Mutating an antibody Fv against a Gfo/Idh/MocA-like oxidoreductase domain

This site posed a problem of mixed chemistry. A tryptophan, a proline and small aliphatic side chains lay among carboxylates, lysines and backbone polar groups. Covering the nonpolar parts meant also displacing water from the polar ones, which is costly unless a binder supplies new partners. The target was a Gfo/Idh/MocA-like oxidoreductase N-terminal domain-containing protein from Alphaproteobacteria, possibly just one domain of it. All structures and binding effects described here were computed, not measured.

Target sequence: MNSKTIWVGVIGAGGNTRARHIPGLQVLPGVEIVAVANRTPRSGKRVADEFAIPHLADDWRAIIDDDGIDAVCIGTPGRICTPR

Starting Fv: VH: EVQLVESGGGLVQPDGSLRLSCAVSGYTSGGFSLWNWIRQTPGKGLEWVASVSKGGRANYNPSVKGRITISRDGSKNTFYLQMNSLRAEDTAVYYCAKDVVLDYPLVIDVWGQGTLVTVSS VL: DIQLTQSPSSLSASVGDRVTITCRASKSIGSSFLNSLNWYQQKPGRAPKLLIYAASKLKSGVPSRFSGSGSGTDFTLTISSLQPEDFATYYCQQYSLSSSTFGQGTKVEIK

A model of the two together, with the target as the first chain:
């Protein structure tokens, strides 16, 4: 049974993702960002620290494979968020 | 700095109900956290019971599903464990506990002192 | 869904001994999932205290005689030179976003 709150993982959190998409998601009721994976660990850690995201993955597959994550947002050019 | 204090333990009859509370102090809201209930018996050690997120997403140990509900009241910095249809095997010390981010990932590092729940036989 | 089995269930050792406790998981931990294997120390009448997180990372303020190792399904907590204050029960824990499991514990007695 799913709770009403969805857990979101973010892959590829670059400039626009940091400036607009993550803040936009974090103000939505019923949405929590729980993990981020960037191309480099350093850039991922910077995003996790900035937005208080509890999990930093060094491999985007960890986000895809986690049964607790309900949706994945990919922050490449052209934002894509897809339900699990 | 973050402190957790459990309350609401005590003696209860079989099939009875009990609500445990965990008061949270020293917490500054700032990101994702999970609040947990973990119980301990002399014979079985530590057993995770449930967790709840700031947004109210709850997760349960299958062994207690359907009888136990975790919830959080953010306005009161308190989270709860509602226990129904209690059985002798629910007798335990109940801890509330909170995760922290040390160096990713989350890990439980803040614990209360525990409250004893005794289900009479 | 993950079961953790610790070995041994109890042990006695002398001050200065090297102590090794193992934790075996029924499924792989930490390879491709957002979960971790942690170690806790618990003394009678007290809440557990975190020693090691993410298999091998030492919690700040924990003595360096404690170390953790392992990956996949096999994990080890080592106390390199047992001290009198290390009398306690030790638990391994798997922790993820949606669930957690503890090992059954290992009681360490100083003799």
């Amino acid at each position: 049974m799913n709770s009403k709150t969805i857990w979101v993982g973010v892959i590829g959190a670059g400039g626009n993702t940091r400036a607009r998409h993550i803040p936009g998601l974090q103000v939505l009721p019923g949405v929590e960002i729980v993990a981020v994976a960037n191309r480099t660990p350093r850039s991922g850690k910077r995003v996790a620290d900035e937005f208080a995201i509890p999990h930093l993955a060094d491999d985007w597959r960890a986000i895809i494979d986690d049964d607790g994550i309900d949706a994945v947002c990919i922050g490449t050019p052209g934002r894509i968020c897809t339900p699990r | 700095e973050v402190q957790l204090v459990e309350s609401g333990g005590g003696l209860v009859q079989p099939d009875g109900s009990l609500r445990l509370s965990c008061a949270v102090s020293g917490y500054t809201s700032g990101g994702f956290s999970l609040w947990n209930w973990i119980r301990q018996t002399p014979g079985k050690g530590l057993e995770w019971v449930a967790s709840v997120s700031k947004g109210g997403r709850a997760n349960y140990n299958p062994s207690v599903k359907g009888r136990i509900t975790i919830s959080r009241d953010g306005s009161k910095n308190t989270f709860y464990l509602q226990m129904n249809s209690l059985r002798a095997e629910d007798t335990a010390v109940y801890y509330c506990a909170k995760d922290v981010v040390l160096d990713y990932p989350l890990v439980i590092d803040v614990w209360g002192q525990g409250t004893l729940v005794t289900v009479s036989s | 869904d993950i079961q953790l089995t610790q070995s041994p269930s109890s042990l006695s050792a002398s001050v200065g001994d090297r102590v090794t406790i193992t934790c075996r998981a029924s499924k792989s931990i930490g390879s491709s999932f957002l979960n971790s294997l942690n170690w806790y120390q618990q003394k009678p009448g007290r809440a557990p205290k975190l020693l090691i997180y993410a298999a091998s990372k030492l919690k700040s303020g924990v003595p360096s005689r404690f170390s953790g190792s392992g990956s996949g399904t096999d994990f080890t907590l080592t106390i390199s030179s047992l001290q009198p204050e290390d009398f306690a029960t030790y638990y391994c824990q798997q922790y993820s976003l949606s669930s957690s499991t503890f090992g059954q514990g290992t009681k360490v007695e100083i003799k």

Binder residues are marked HC (heavy chain) or LC (light chain), and unmarked residues belong to the target. Numbering runs sequentially along each chain rather than following an antibody scheme.

In the starting model, CDR-H1 and CDR-H2 gathered around the strand residues Trp7 and Glu32, CDR-H3 lay along Pro54, His55 and Leu56, and the light chain reached Trp7, Val34, His55 and Asp66. A script chose each mutation and applied it to the best design so far.

Trial 1. With the starting design as the baseline, HC Tyr104Phe kept predicted affinity about level. In CDR-H3, the tyrosine had hydrogen-bonded to the side chain and backbone of Asp49 while touching Lys45, Ala48, Pro54, His55 and Leu56. Phenylalanine, lacking the hydroxyl, lay only against Ala48, Asp49 and Leu56. Those hydrogen bonds may have done little more than repay the cost of displacing water. The tyrosine stayed.

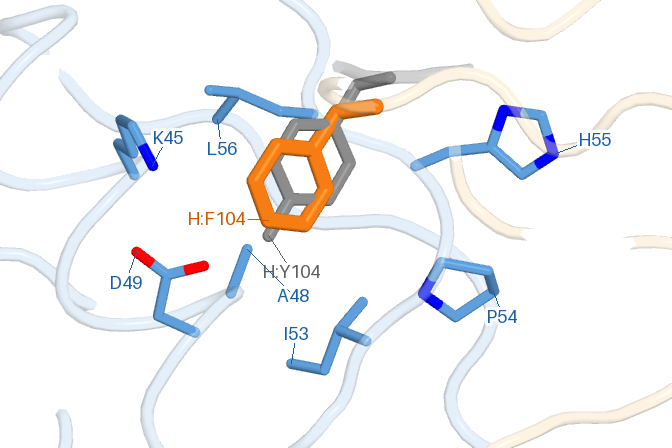
HC Tyr104Phe near Ala48, Asp49 and Leu56, with the old side chain gray, the new one orange and target residues blue. These views use one predicted model apiece and draw its polar contacts as dashes; the description keeps to bonds found in a majority of the models.

Trial 2. HC Pro105Tyr left the binder's modelled hold on the target about as it was. This CDR-H3 proline had rested against His55. The much larger tyrosine only grazed Pro54 and His55, and neighboring HC Tyr104 lost contact with both. The added ring apparently found no useful surface to cover, and the mutation was dropped.

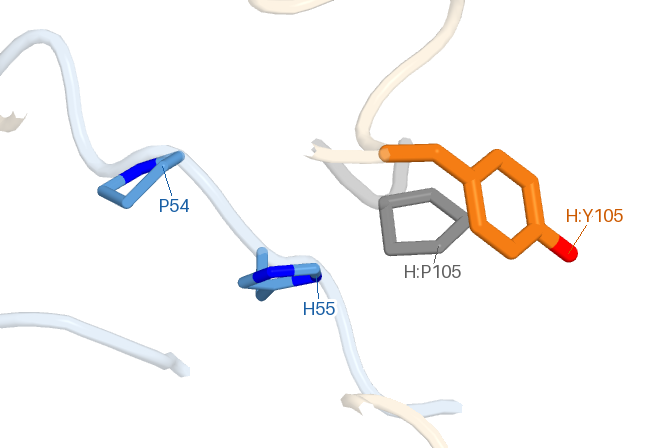
HC Pro105Tyr beside Pro54 and His55.

Trial 3. For HC Asn59Asp, the predicted binding verdict was neutral. Asparagine and aspartate both just brushed Trp7 from CDR-H2. The new negative charge found no partner on the target and probably remained solvated, so asparagine was kept.

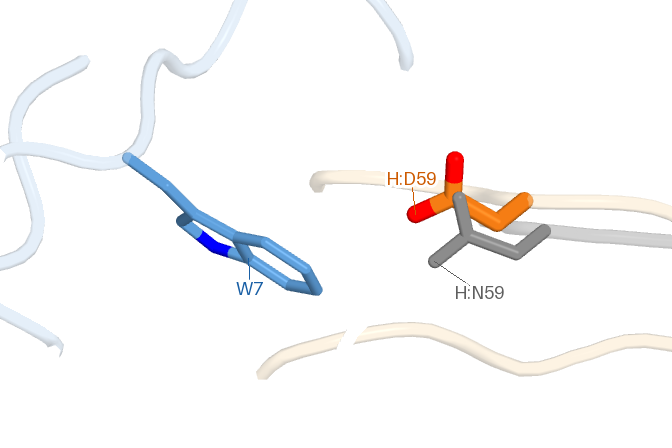
HC Asn59Asp near Trp7.

Trial 4. The computed consequence of HC Gly56Thr was preserved binding. Glycine at this CDR-H2 position had only marginal contact with Thr5, and so did threonine. The loop seemed to accept a branched side chain without putting it to use. Glycine remained.

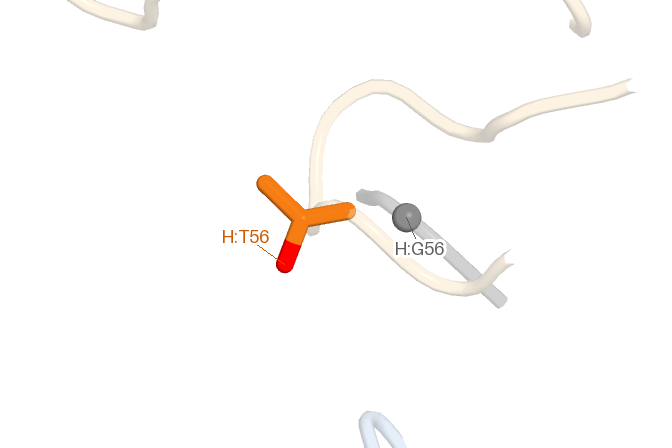
The site of HC Gly56Thr, with no target residue close enough to be drawn.

Trial 5. HC Gly55Lys was predicted to benefit binding, and it became the best design so far. The glycine's backbone had hydrogen-bonded to Thr5 and Glu32. Lysine kept those bonds, laid its side chain against Pro29 and Glu32, and added hydrogen bonds to the backbone of Gln26, Leu28 and Val31. Carbonyl oxygens around the end of a helix and its following loop make good partners for an ammonium group, which probably explained the gain.

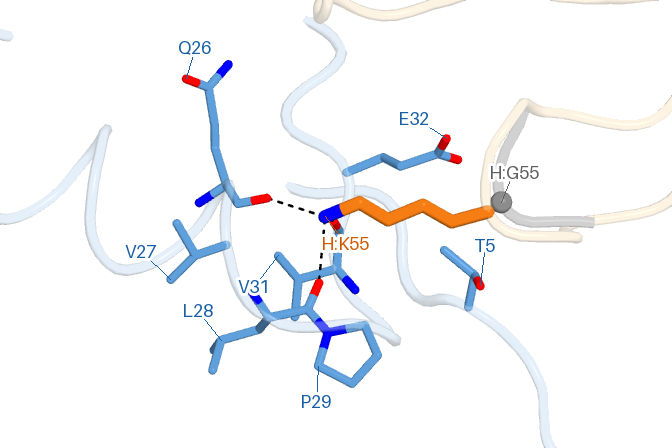
HC Gly55Lys among Thr5, Gln26, Leu28, Pro29, Val31 and Glu32.

Trial 6. Against this new baseline, HC Arg57Leu sharply lowered predicted affinity. The CDR-H2 arginine had lain along Lys4, Thr5 and Trp7 and formed a salt bridge with Asp70, despite the like charge of Lys4 nearby. The leucine variant could not be placed reliably on the target, so its contacts were uncertain. Leucine cannot pair with a carboxylate, making the missing salt bridge a plausible cause. Arginine was retained.

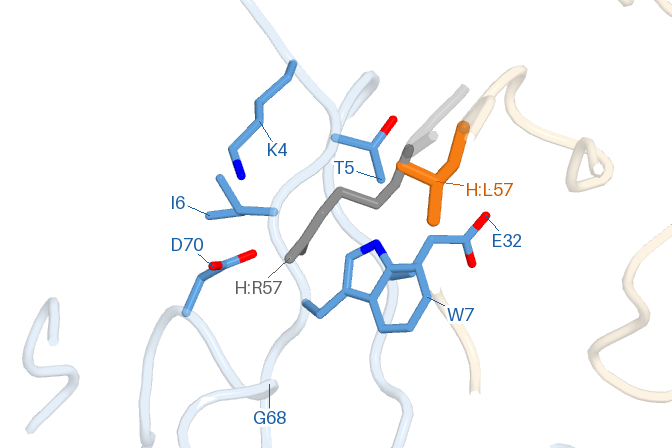
HC Arg57Leu with Lys4, Thr5, Trp7 and Asp70.

Trial 7. LC Leu97Val left the predicted grip essentially unchanged from the best design so far. Leucine in CDR-L3 had reached Trp7, Val34 and His55, whereas the shorter valine reached only Trp7. HC Lys55 also lost touch with Pro29, and HC Tyr104 with His55. These contacts appeared dispensable, but trimming them gained nothing, so leucine stayed.

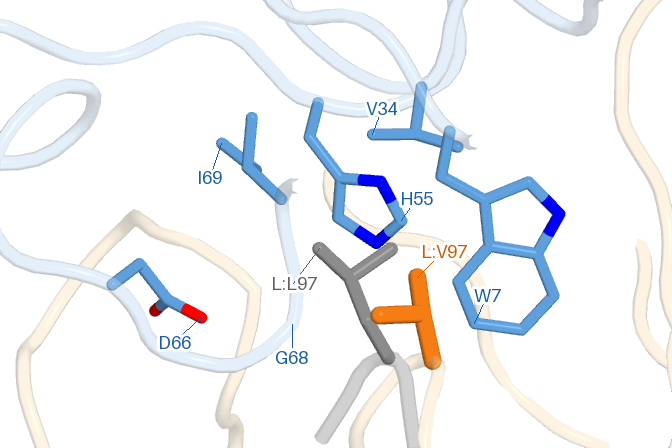
LC Leu97Val near Trp7, Val34 and His55.

Trial 8. The modelled verdict on HC Leu34Ile was neutral. Both isomers sat against Trp7 from CDR-H1. Moving the branch point preserved size and hydrophobicity, which seemed to be enough for this contact with the indole. The mutation was not carried forward.

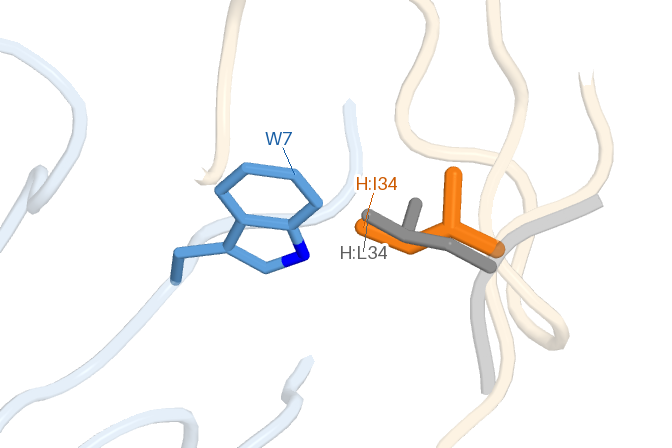
HC Leu34Ile next to Trp7.

Trial 9. The predicted consequence of HC Lys55Phe was weakened binding. Phenylalanine kept the main-chain hydrogen bonds to Thr5 and Glu32 and spread across Thr5, Pro29, Gly30, Val31 and Glu32. Its ring, however, could not replace the lysine's hydrogen bonds to the backbone of Gln26, Leu28 and Val31. Broader coverage apparently failed to compensate for leaving those polar groups without their donor, and lysine was kept.

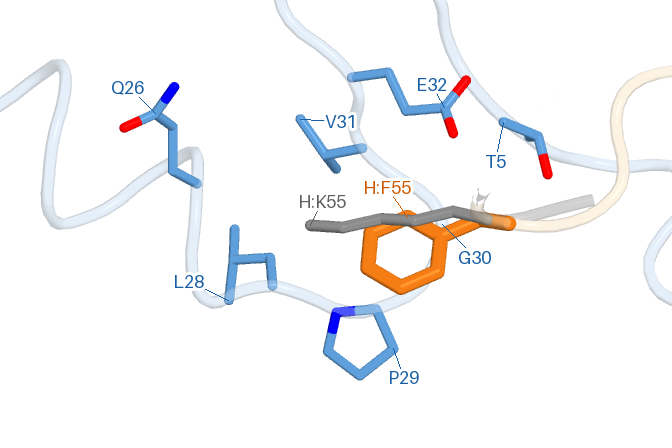
HC Lys55Phe with Gln26, Leu28, Pro29, Gly30, Val31 and Glu32.

Trial 10. HC Asn59Ile was likely neutral for binding, by prediction, relative to the best design so far. Isoleucine skimmed Trp7 just as asparagine had, while LC Leu34 picked up a contact with Ile63. Amide, acidic and hydrophobic side chains had now behaved alike here, suggesting that the position lay too far out to matter much. Asparagine stayed.

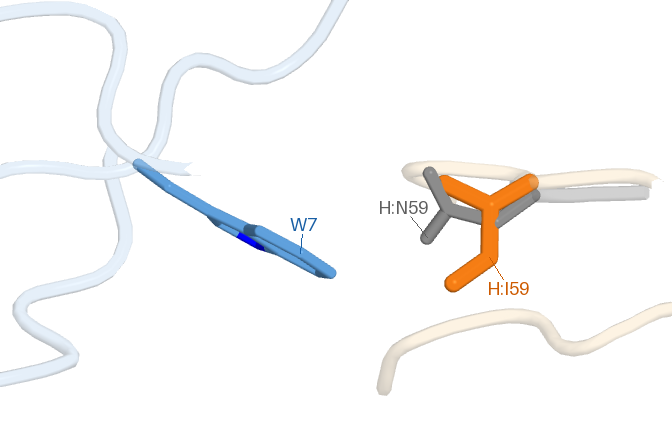
HC Asn59Ile near Trp7.

Trial 11. Taking the best design so far as the baseline, HC Arg57Met lowered predicted affinity. Methionine touched only Thr5, giving up the arginine's contacts with Lys4 and Trp7 and its salt bridge with Asp70. Other interactions went too: HC Leu34 left Trp7, HC Ser53 lost its hydrogen bond to Glu32, and the HC Lys55 backbone lost its bond to Thr5. A long, flexible chain without the charge seemed unable to keep this region seated. The mutation was discarded.

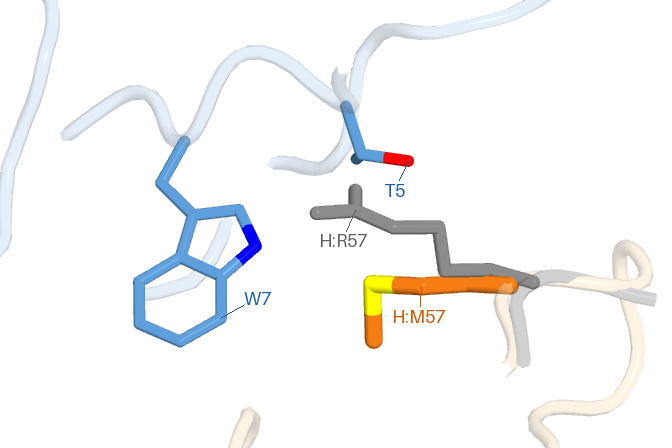
HC Arg57Met near Thr5 and Trp7, with the old binder laid onto the new pose.

Trial 12. HC Phe32Glu loosened the binder's computed hold. The CDR-H1 phenylalanine had nestled among Trp7, Glu32, Val34 and Pro54, with a main-chain hydrogen bond to Ala52. Glutamate made only glancing contact with Pro54. Elsewhere, LC Leu34 traded Asp66 for Ala62 and Ile63, and HC Lys55 left Pro29. A carboxylate was probably ill suited to a largely nonpolar patch already bordered by the negative Glu32. Phenylalanine was retained.

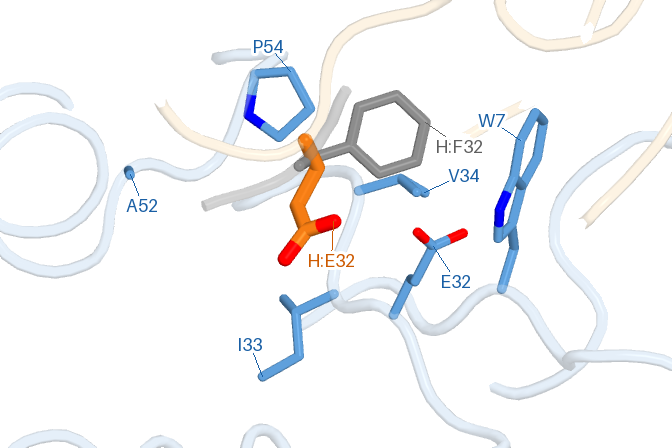
HC Phe32Glu with Trp7, Glu32, Val34, Ala52 and Pro54.

Trial 13. For LC Phe33Gln, the predicted verdict was favorable, and the variant became the best design so far. In CDR-L1, phenylalanine had only brushed Asp66, and glutamine only brushed Ala62, while adjacent LC Leu34 gained a contact with Ala62. Replacing a little-used aromatic ring with a polar side chain may have let the loop settle differently, but such small contact changes did not really explain the improvement.

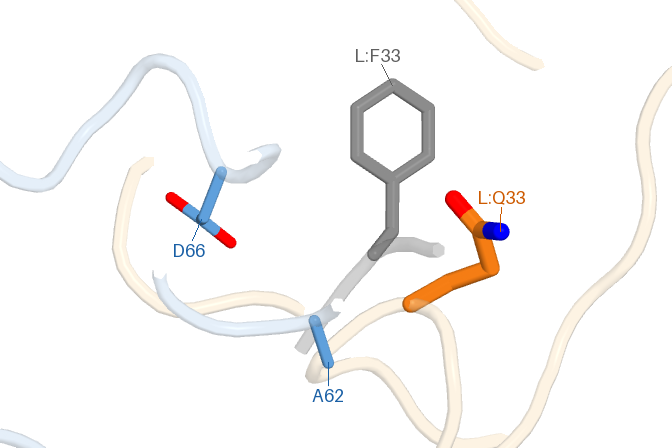
LC Phe33Gln near Ala62 and Asp66.

Trial 14. The modelled consequence of HC Arg57Ile was greatly weakened binding. Isoleucine made nonpolar contact with Thr5, Ile6, Trp7 and Glu32, but the arginine's salt bridge with Asp70 and hydrogen bond to the Gly68 backbone were gone. Leucine, methionine and isoleucine had all reduced predicted binding despite their different shapes, which pointed to the guanidinium group as the important feature. Arginine again stayed.

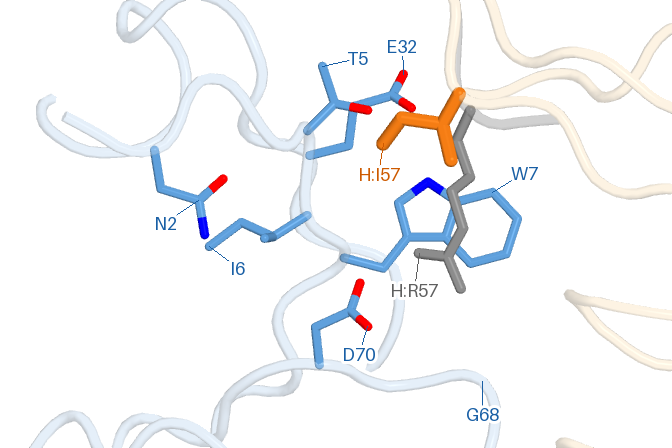
HC Arg57Ile among Thr5, Ile6, Trp7, Glu32, Gly68 and Asp70.

Trial 15. HC Ser53Tyr was predicted to be highly detrimental relative to the best design so far. The small CDR-H2 serine had hydrogen-bonded to Glu32. Tyrosine did so too and added contact with Thr5, Trp7 and Glu32, while LC Leu34 reached Ala35. However, HC Lys55 lost its hydrogen bonds to Thr5 and to the backbone of Gln26 and Leu28. The bulky ring probably pushed that lysine out of position, costing more than its own contacts supplied. Serine was kept.

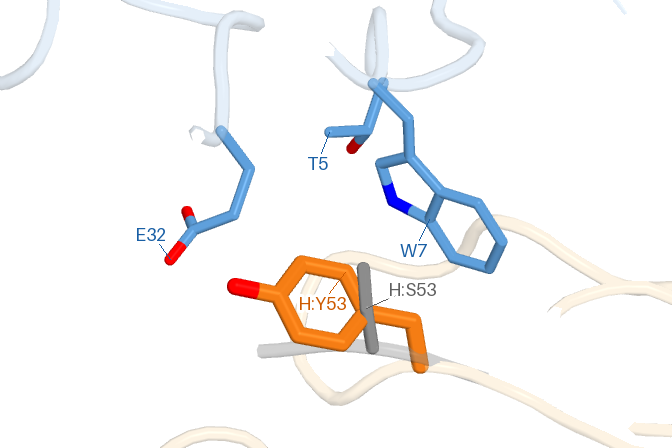
HC Ser53Tyr with Thr5, Trp7 and Glu32.

Trial 16. With the best design so far as the baseline, HC Lys55Arg lowered predicted affinity. Arginine reproduced the lysine's hydrogen bonds to Thr5, Gln26, Leu28, Val31 and Glu32, losing only the Pro29 contact. That contact had vanished harmlessly in trial 7, so the contacts did not account well for the decline. A compact ammonium group may simply have fitted the carbonyls better than a broad, flat guanidinium. Lysine remained.

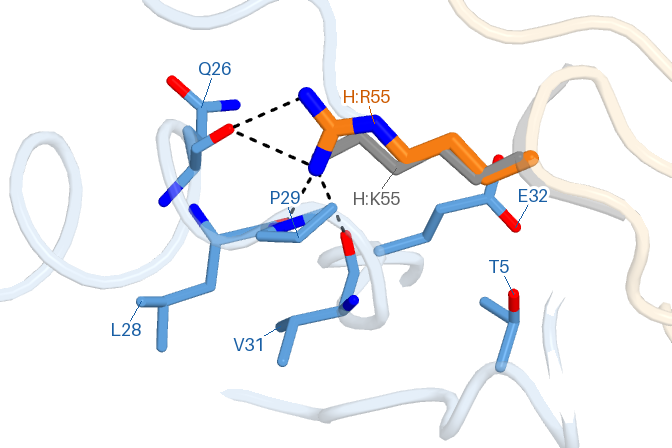
HC Lys55Arg among Gln26, Leu28, Pro29, Val31 and Glu32.

Trial 17. HC Pro105Arg tightened the predicted hold and became the best design so far. The proline's contact with His55 gave way to a main-chain hydrogen bond with Pro54, using an amide NH that proline lacks. HC Tyr104 gained a main-chain bond with Leu56 and closer contact with Asp49, while losing its Pro54 contact and its bond to the Asp49 backbone. This strand-like pairing plausibly supplied the gain. Yet tyrosine had also offered an NH in trial 2, in an earlier design, without benefit, so removing proline was probably not the whole explanation.

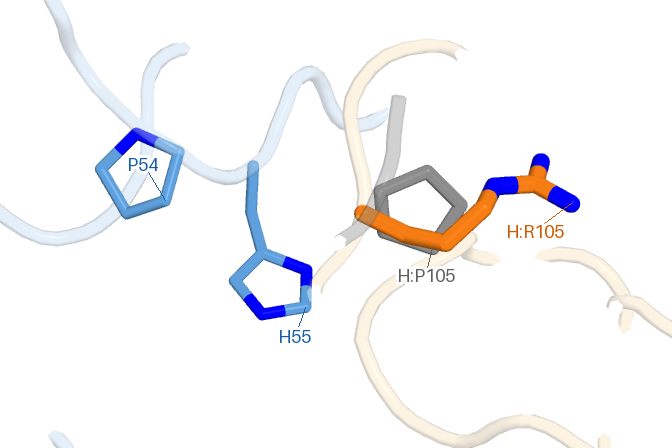
HC Pro105Arg beside Pro54 and His55.

Trial 18. The computed verdict on LC Ser31Gly was neutral. This CDR-L1 serine had grazed Asp58, and glycine made no consistent contact with the target. LC Gln33, which by then had a backbone hydrogen bond to His55 and a contact with Leu56, lost both. This edge of the interface appeared to tolerate rearrangement, and serine stayed.

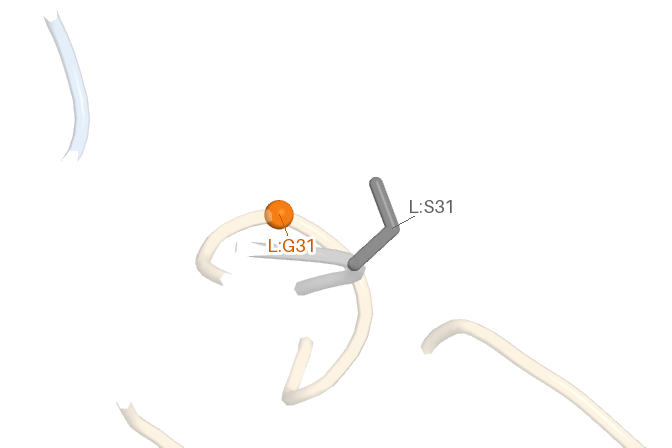
The site of LC Ser31Gly, with the old binder laid onto the new pose and no target residue close enough to be drawn.

The best design overall came from trial 17 and carried HC Gly55Lys, LC Phe33Gln and HC Pro105Arg. It was predicted to bind far better than the starting Fv, and its interface was modelled with confidence.

Final Fv: VH: EVQLVESGGGLVQPDGSLRLSCAVSGYTSGGFSLWNWIRQTPGKGLEWVASVSKKGRANYNPSVKGRITISRDGSKNTFYLQMNSLRAEDTAVYYCAKDVVLDYRLVIDVWGQGTLVTVSS VL: DIQLTQSPSSLSASVGDRVTITCRASKSIGSSQLNSLNWYQQKPGRAPKLLIYAASKLKSGVPSRFSGSGSGTDFTLTISSLQPEDFATYYCQQYSLSSSTFGQGTKVEIK

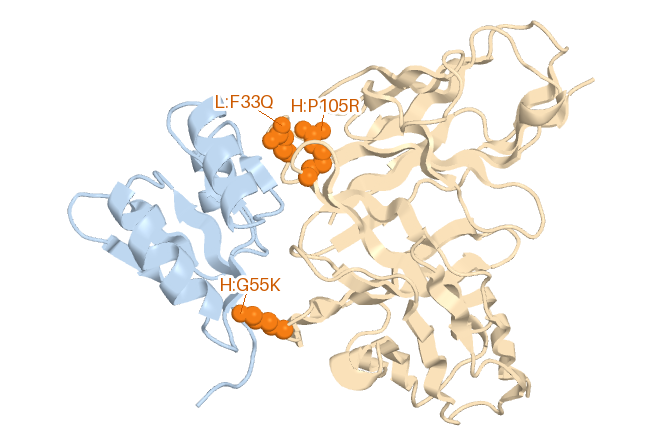
The final complex, with the target pale blue, the binder pale orange and the side chains that differ from the start as orange spheres.

Taken together, the predictions favored precise polar pairing around a nonpolar patch. CDR-H2 was especially demanding, with arginine at HC 57 to reach Asp70 and Gly68, lysine at HC 55 for the backbone of Gln26, Leu28 and Val31, and a small hydrogen-bonding serine at HC 53 beside Glu32. The patch formed by Trp7, Val34 and Pro54 suited phenylalanine at HC 32, with aliphatic residues of less critical shape at HC 34 and LC 97. In CDR-H3, the models favored main-chain pairing with Pro54 and Leu56, seen with arginine at HC 105, and accepted either aromatic residue tried at HC 104. Glutamine was preferred to phenylalanine at LC 33 for unclear reasons, while HC 56, HC 59 and LC 31 were indifferent to the changes tried. The predictions argued against hydrophobic replacements at HC 57, phenylalanine or even arginine at HC 55, bulk at HC 53 and an acid at HC 32.